# Reshaping a minibinder along an oxidoreductase strand

Let us begin with a phenylalanine. It sits on a strand of our target, an NAD(P)H-dependent oxidoreductase from Actinomycetes, with glutamates around it and a helix alongside. Facing it was a 71-residue minibinder. Every structure and outcome here was computed from a model of the interface, and none was measured.

The target: MPRIGIIVGSIAKNSINRTVANNVAALLPEGFEAEFLEFAELPMYSYDHDAAYPEVALAWKDAIASVDGVIIVTPEYSRSIPGVLKNALDWAARPWGQGSFNGKPVAIMGASIGAAGTAAAQQHLRAILGHYNAPTMGQPETFFQYNADAFGADGTVQDEASAAVLRGFAEAAAAFVGAQVSVNA

The starting binder: MAKTIRELAEEARRETGRRFVYYLLAPAEKSGRYKIQFIDEDNRSVVRWVPAEDISAETKKKAGKRRRIED

Here is the predicted structure of the unmutated complex.
């Protein structure tokens, strides 16, 4: 059964992107397992570590290697991805020739309270993933405007239109990962 | 062997190293399986699929709503 790693670009425990990511996970179609991949304990990357990666960075790379595809759900900080997410991606891309995202299918989305829905961050993220040679889902583009009224007290999406957007993304991301697994078999 | 939610959560804990506090159970339309989303105290999910025969009848009644894992 294909496994999807979910990366939330915020490390805040109760971020809106984590809430949205949990709904995406809940809406994954039959045949797909999922697990959140965590990176908050990574130190700041420097290539000085390339000859002797710390254990936490090796575990991060192993977590990415262990899944068949990745969903990234990211906020937009300063019109880009959060620095902590970029740091995690740098650790995963090194050492040279050992990039964890090489050939790894990725689907991306993001949530913000603003109407832009993290669109600028997603453009930067696509350029980063392109450098990694990661097959990246082109459509749908999901720039999710978060409205607290669309969600219940437990964080479950209640609004039908919002649920349809999140379900559509979850189904498309799963289909994209599933198609890439079949091609690489 | 039918399993309780607590037993399934313990299996997920052994696989991931995370302690789960909430779950959402939903039947699959066609496969005779259930989707279980476990959520830990840091609001992070694991999604698994379990055969319906491996879930107790009492547990199946709790499908459809996010619930706290009982002590």
């Amino acid at each position: 059964m294909p496994r999807i790693g979910i990366i939330v670009g915020s490390i805040a425990k109760n971020s809106i992107n984590r809430t949205v990511a949990n709904n995406v996970a809940a809406l994954l179609p039959e045949g797909f397992e999922a697990e959140f991949l965590e990176f908050a304990e990574l130190p700041m990357y420097s290539y000085d570590h390339d000859a002797a990666y710390p254990e936490v960075a090796l575990a991060w790379k192993d977590a990415i290697a262990s899944v068949d595809g990745v969903i990234i759900v990211t906020p937009e900080y300063s019109r880009s991805i959060p620095g902590v997410l970029k740091n995690a991606l740098d650790w995963a891309a090194r050492p040279w020739g050992q990039g964890s995202f090489n050939g790894k299918p990725v689907a991306i989305m993001g949530a913000s309270i603003g109407a832009a829905g993290t669109a600028a961050a997603q453009q930067h993220l696509r350029a980063i993933l392109g450098h990694y040679n990661a097959p990246t889902m082109g459509q749908p583009e999901t720039f999710f405007q978060y409205n607290a009224d669309a969600f219940g007290a437990d964080g479950t999406v209640q609004d039908e239109a919002s649920a349809a957007v999140l379900r559509g993304f979850a189904e498309a991301a799963a289909a994209f990962v599933g198609a890439q697994v079949s091609v690489n078999a | 062997m039918a399993k309780t939610i607590r037993e399934l959560a313990e299996e997920a804990r052994r696989e991931t190293g995370r302690r789960f506090v909430y779950y959402l159970l939903a039947p699959a339309e066609k496969s005779g399986r259930y989707k279980i989303q476990f959520i830990d105290e840091d609001n992070r999910s694991v999604v698994r699929w379990v055969p319906a025969e491996d879930i107790s009848a009492e547990t199946k009644k709790k499908a459809g709503k996010r619930r706290r894992i009982e002590d």

That phenylalanine is the target's Phe36. The binder's third strand paired with the backbone of the target's Ala34 and Phe36, while its second strand reached the target helix at Asn22 and Ala26. Each mutant edited the binder and was compared with the best design so far.

## 1. F38L and V46A

The binder's Phe38, on the second strand, had no steady target contact, while Val46, on the third, packed against the target's Glu35. The mutant showed improved predicted binding, and both edits were kept. Leu38 stayed clear of the target, Ala46 still touched Glu35, and the binder's Arg48 gained a salt bridge to that glutamate. Perhaps the smaller alanine made room.

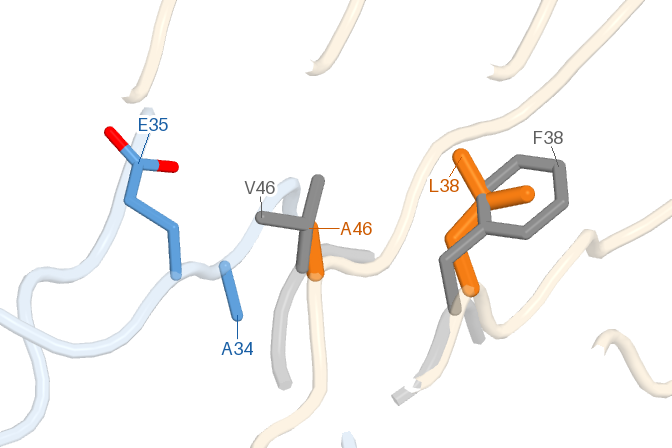
V46A and F38L near the target's Ala34 and Glu35, with old side chains gray, new ones orange and target residues blue. Only one of the repeated predictions is pictured each time, with dashes for its possible hydrogen bonds; a bond that most other predictions lack is treated as absent in the text.

## 2. A28Y and R48Y

The binder's loop residue Ala28 grazed the target's Glu30. Arg48, on the third strand, formed salt bridges with the target's Glu33 and Glu35 and hydrogen-bonded to its Ala34 backbone. There was reason to expect much weaker binding, so neither edit stayed. Tyr28 packed against Glu30, but Tyr48 merely rested on Glu33. Losing a positive charge among glutamates was a plausible cost, though either edit could have contributed.

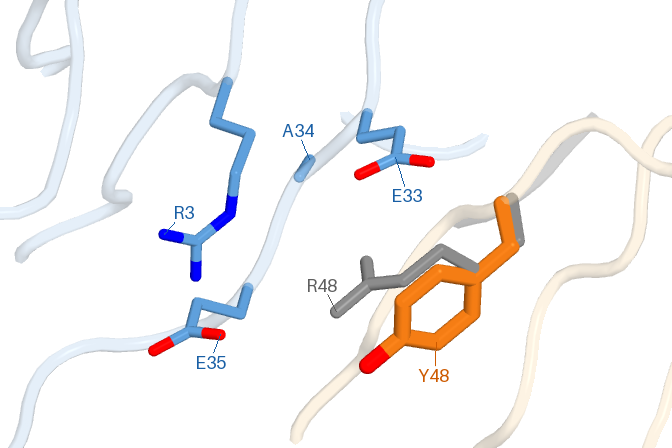
R48Y with the target's Arg3, Glu33, Ala34 and Glu35.

## 3. A46V

This edit restored valine where the binder's Ala46 touched the target's Glu35. The modelled grip was looser, and alanine stayed. Valine also touched Glu35, but the binder's Thr16 lost contact with it. Because Leu38 remained, this comparison isolated a benefit of alanine, probably an easier fit in a tight space.

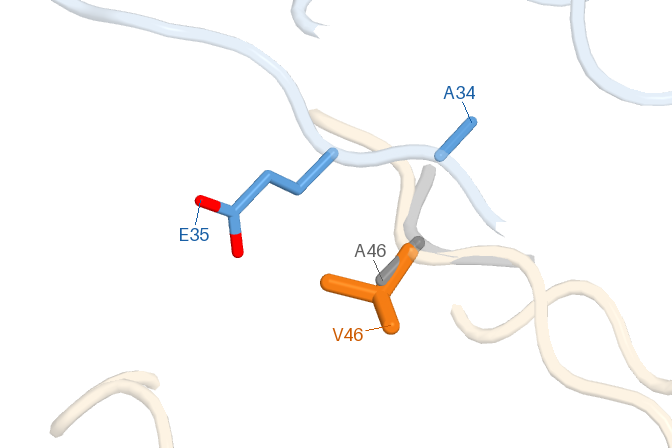
A46V with the target's Ala34 and Glu35.

## 4. E11A and R44N

The binder's Glu11, on its first helix, had no steady target contact. Arg44, on the third strand, lay against the target's Arg18 and Phe36 and formed a salt bridge with its Glu38. Predicted binding improved, and both edits were carried forward. Ala11 made no lasting contact, while Asn44 hydrogen-bonded to the target's Arg18 and Glu38 and still touched Phe36. A neutral amide can donate and accept hydrogen bonds, which may suit these opposite charges, although neither edit was tried alone.

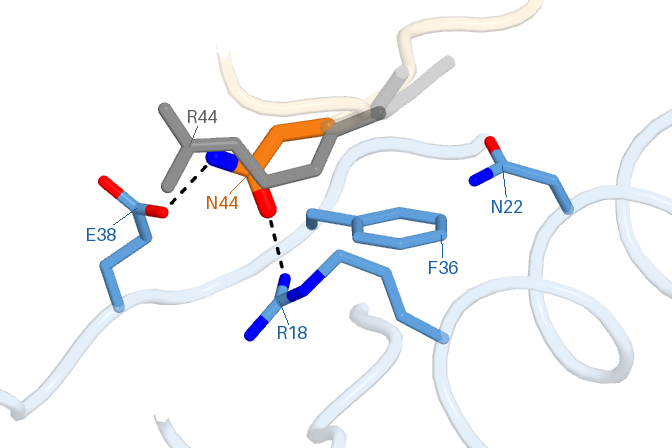
R44N with the target's Arg18, Asn22, Phe36 and Glu38.

## 5. Q37P

The binder's Gln37, on the second strand, hydrogen-bonded to the target's Asn22 and leaned on its Ala26. Binding was expected to be far weaker with proline, and the edit was dropped. No reliable bound arrangement emerged. Proline lacks both glutamine's amide and a backbone NH, so it may have removed the helix contact and distorted the strand.

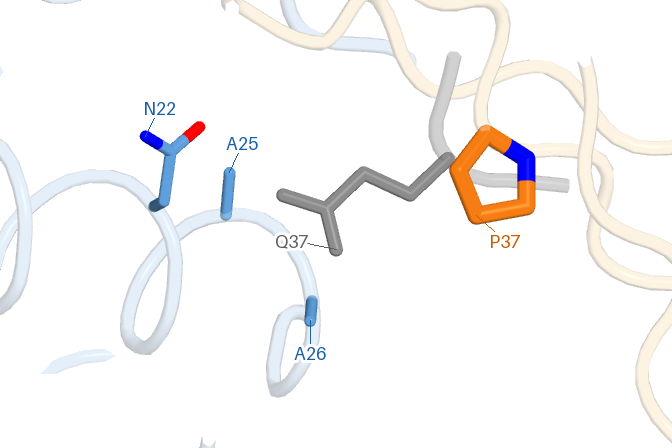
Q37P with the target's Asn22, Ala25 and Ala26.

## 6. A46N

Next, asparagine replaced the binder's Ala46, beside the target's Glu35. The computed grip was much looser, so alanine remained. Asn46 only brushed the target's Ala34 and Glu35. Together with the valine result, this suggested little room for anything larger than alanine.

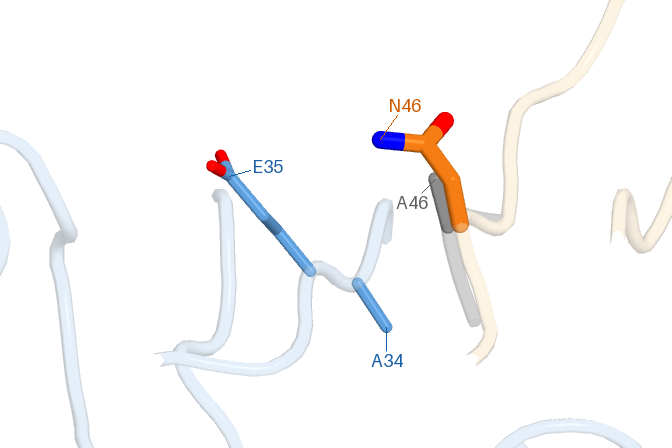
A46N with the target's Ala34 and Glu35.

## 7. R18Y

The binder's own Arg18, in a loop, hydrogen-bonded to the target's Phe36 backbone and formed a salt bridge with its Glu38. The mutant showed sharply reduced predicted binding and was set aside. Tyr18 found no steady partner. Arginine's reach and positive charge were probably what this spot needed.

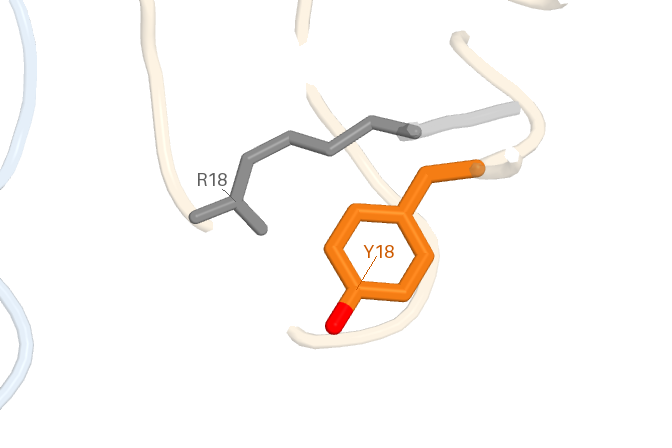
R18Y with the old binder laid onto the new pose, where no target residue is close enough to be drawn.

## 8. R33A and S45E

The binder's Arg33, on the second strand, formed a salt bridge with the target's Glu30. Ser45, on the third, hydrogen-bonded to the target's Asn22 and paired with its Phe36 backbone. There was reason to expect far weaker binding, and neither edit was kept. The model could not place this mutant with confidence. Losing the salt bridge, crowding a glutamate between the target's helix and strand, or both might have been responsible.

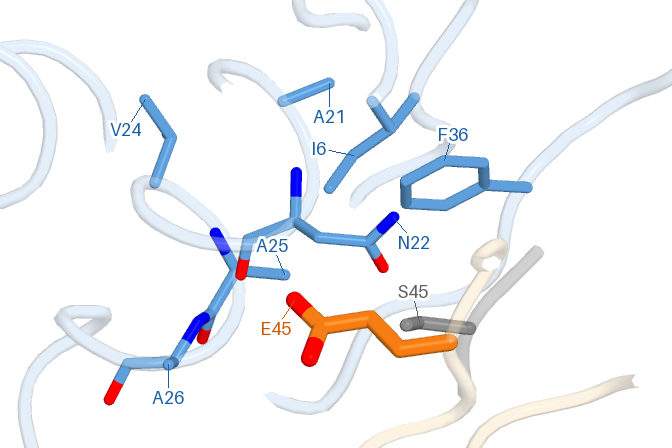
S45E laid onto the earlier design's pose, with the target's Ile6, Ala21, Asn22, Val24, Ala25, Ala26 and Phe36.

## 9. R18L and S45Y

The binder's Arg18 engaged the target's Phe36 and Glu38, and Ser45 linked the target's Asn22 and Phe36. The modelled grip loosened greatly, and the pair was discarded. Leu18 scarcely reached its old partners. Tyr45 touched Asn22 but lost the backbone pairing with Phe36, and the binder's Gln37 stopped hydrogen-bonding to Asn22. Lost charge and added bulk were both plausible causes.

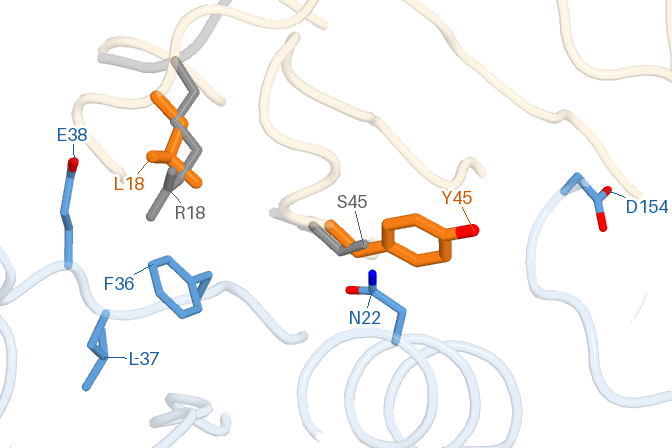
S45Y and R18L with the target's Asn22, Phe36, Leu37, Glu38 and Asp154.

## 10. I39F

The binder's Ile39, on the second strand, had no steady contact with the target. The mutant showed improved predicted binding and became the best design so far. Phe39 packed against the target's Asn22, apparently because its broad ring spanned a gap that isoleucine could not.

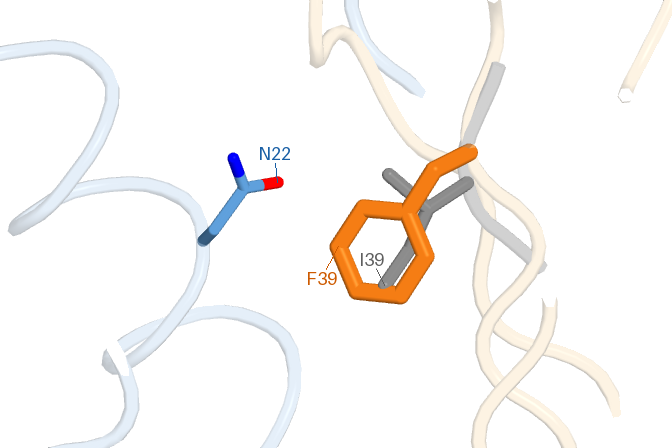
I39F with the target's Asn22.

## 11. F39Y and S45G

The binder's Phe39 now rested on the target's Asn22, to which Ser45 hydrogen-bonded. Binding was expected to weaken with these edits, and neither stayed. Tyr39 still packed on Asn22, and Gly45 kept backbone hydrogen bonds to the target's Asn22 and Phe36. Serine's missing hydroxyl, glycine's flexibility or tyrosine's extra hydroxyl could each have mattered.

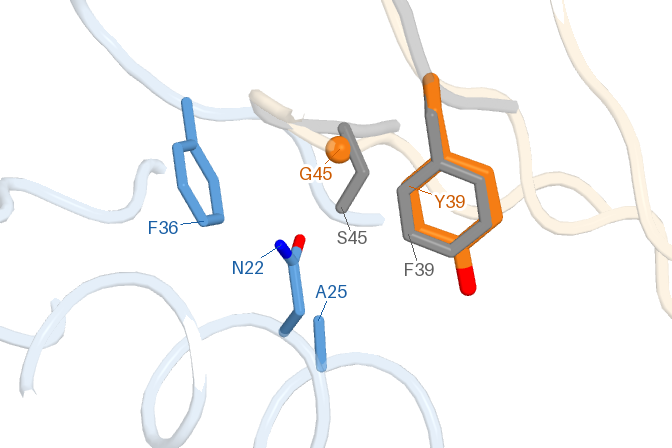
S45G and F39Y with the target's Asn22, Ala25 and Phe36.

## 12. V47I and R66I

The binder's Val47, on the third strand, packed against the target's Ala25 and Ala34, while Arg66, in a loop, touched the target's Asp154 and hydrogen-bonded to its backbone. The computed grip was about as tight as before, and the edits were not adopted. Ile47 kept valine's contacts, and Ile66 touched Asp154 without the hydrogen bond. That bond seemed dispensable, unless the edits offset each other.

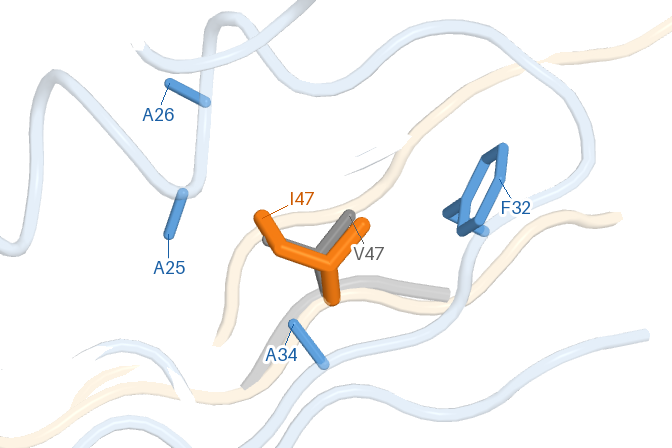
V47I with the target's Ala25, Ala26, Phe32 and Ala34.

## 13. D40E and V47A

The binder's Asp40, on the second strand, sat near the target's like-charged Glu38, and Val47 covered the target's Ala25 and Ala34. Predicted binding fell steeply, so both edits were dropped. Glu40 remained near Glu38. Ala47 kept its backbone pairing with Ala34 but no longer packed on either alanine. That lost hydrophobic contact was the likelier cause, though it was not isolated.

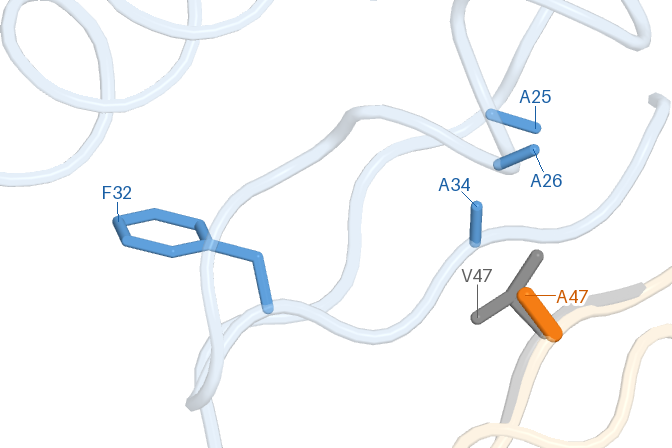
V47A with the target's Ala25, Ala26, Phe32 and Ala34.

## 14. E15I and V47I

The binder's Glu15, on the first helix, formed a salt bridge with the target's Arg3 but lay near its Glu33. Val47 sat on the target's Ala25 and Ala34. Binding was expected to be neither stronger nor weaker, and the best design so far stood. Ile15 only skimmed Arg3, while Ile47 again preserved the packing. Removing an attraction and a repulsion together may have evened out.

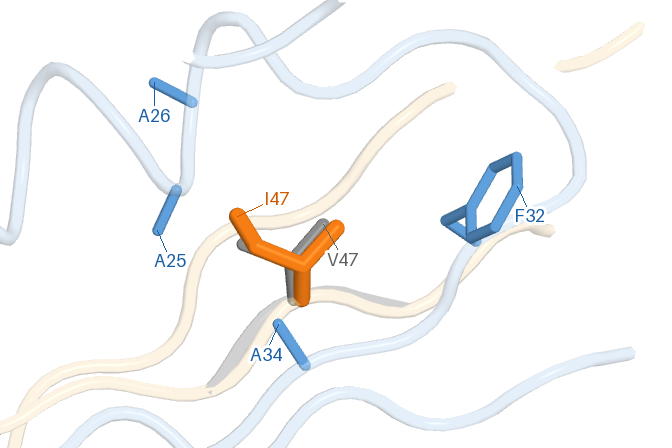
V47I beside the target's Ala25, Ala26, Phe32 and Ala34.

## 15. R33K and F39L

The binder's Arg33 paired with the target's Glu30, and Phe39 lay against the target's Asn22. The modelled grip was looser, and neither edit was retained. Lys33 maintained the salt bridge, whereas Leu39 hardly reached Asn22. This pointed toward the missing ring, without ruling out lysine.

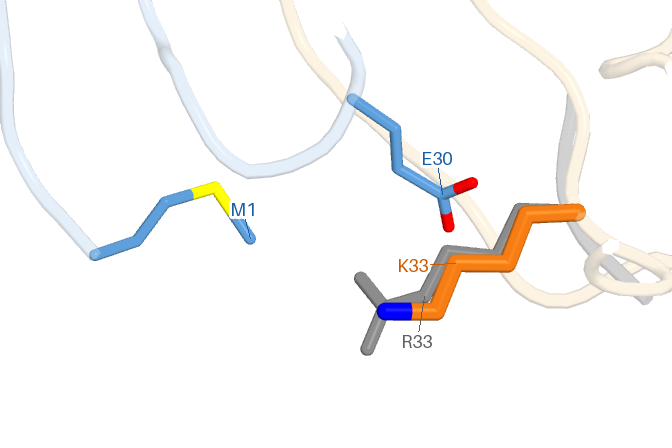
R33K with the target's Met1 and Glu30.

## 16. D42W and R48Q

The binder's Asp42, in a loop, grazed the target's Arg18, while Arg48 bridged the target's Glu33 and Glu35. The mutant showed greatly reduced predicted binding and was abandoned. Trp42 only brushed the target's Lys13 and Arg18, and Gln48 lost the salt bridges and the hydrogen bond to the target's Ala34. As with tyrosine, a neutral side chain seemed a poor substitute at 48, though again it came with another edit.

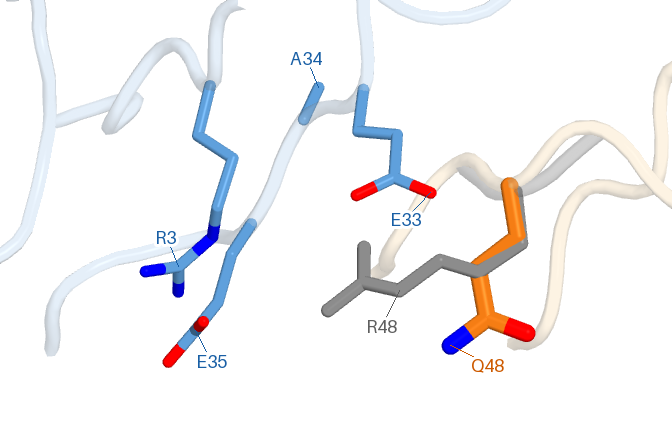
R48Q with the target's Arg3, Glu33, Ala34 and Glu35.

## 17. F39Y and V47I

The binder's Phe39 packed on the target's Asn22, and Val47 on its Ala25 and Ala34. There was reason to expect weaker binding, so the pair was not kept. Ile47 held its contacts, but Tyr39 made only glancing contact with Asn22. Since Ile47 had appeared in mutants with little predicted change, tyrosine was the likelier culprit.

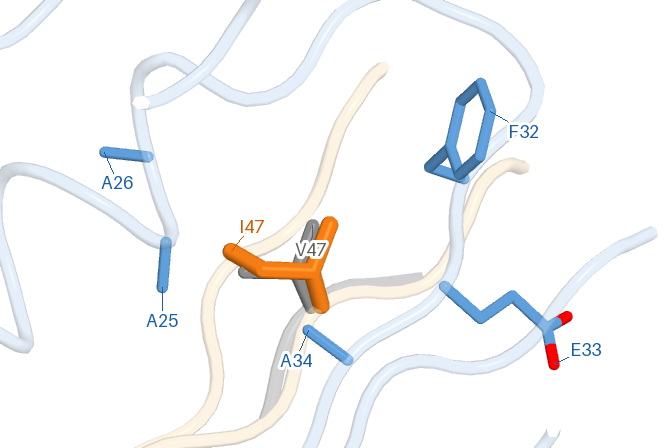
V47I with the target's Ala25, Ala26, Phe32, Glu33 and Ala34.

## What this target wants

The overall best was mutant 10, carrying E11A, F38L, I39F, R44N and V46A. Its interface was confidently modelled, and its predicted binding was far better than the starting binder's.

Its sequence: MAKTIRELAEAARRETGRRFVYYLLAPAEKSGRYKIQLFDEDNNSAVRWVPAEDISAETKKKAGKRRRIED

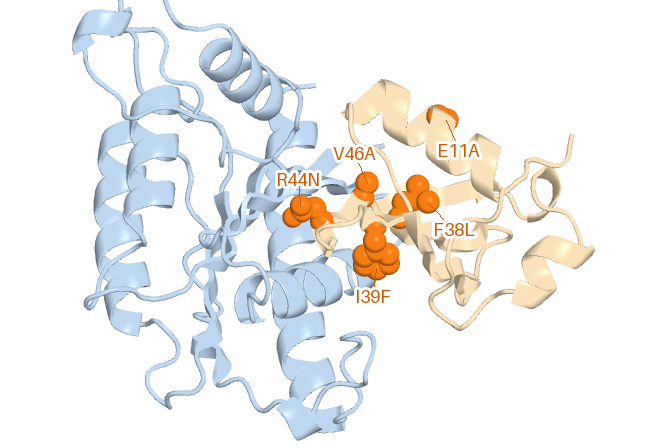
The whole final complex, with the target pale blue, the binder pale orange and side chains that differ from the start as orange spheres.

The predictions favored a binder strand paired with the target's Ala34 and Phe36, with side chains sized to the space. On the binder, that meant a small serine at 45, alanine at 46, and valine or isoleucine at 47 to cover the target's Ala25 and Ala34.

Around that strand, they favored binder arginines at 18 and 48 for the target's glutamates, probably a positive charge at 33, and a neutral amide at 44 between the target's Arg18 and Glu38. Against the target's Asn22, they favored binder Gln37 and Phe39.

The predictions argued against proline at binder position 37, larger residues at 46, and losing the arginine at 18. With less certainty, because those edits came in pairs, they also argued against neutral residues at 48, replacing serine at 45, shrinking 47, and tyrosine or leucine at 39.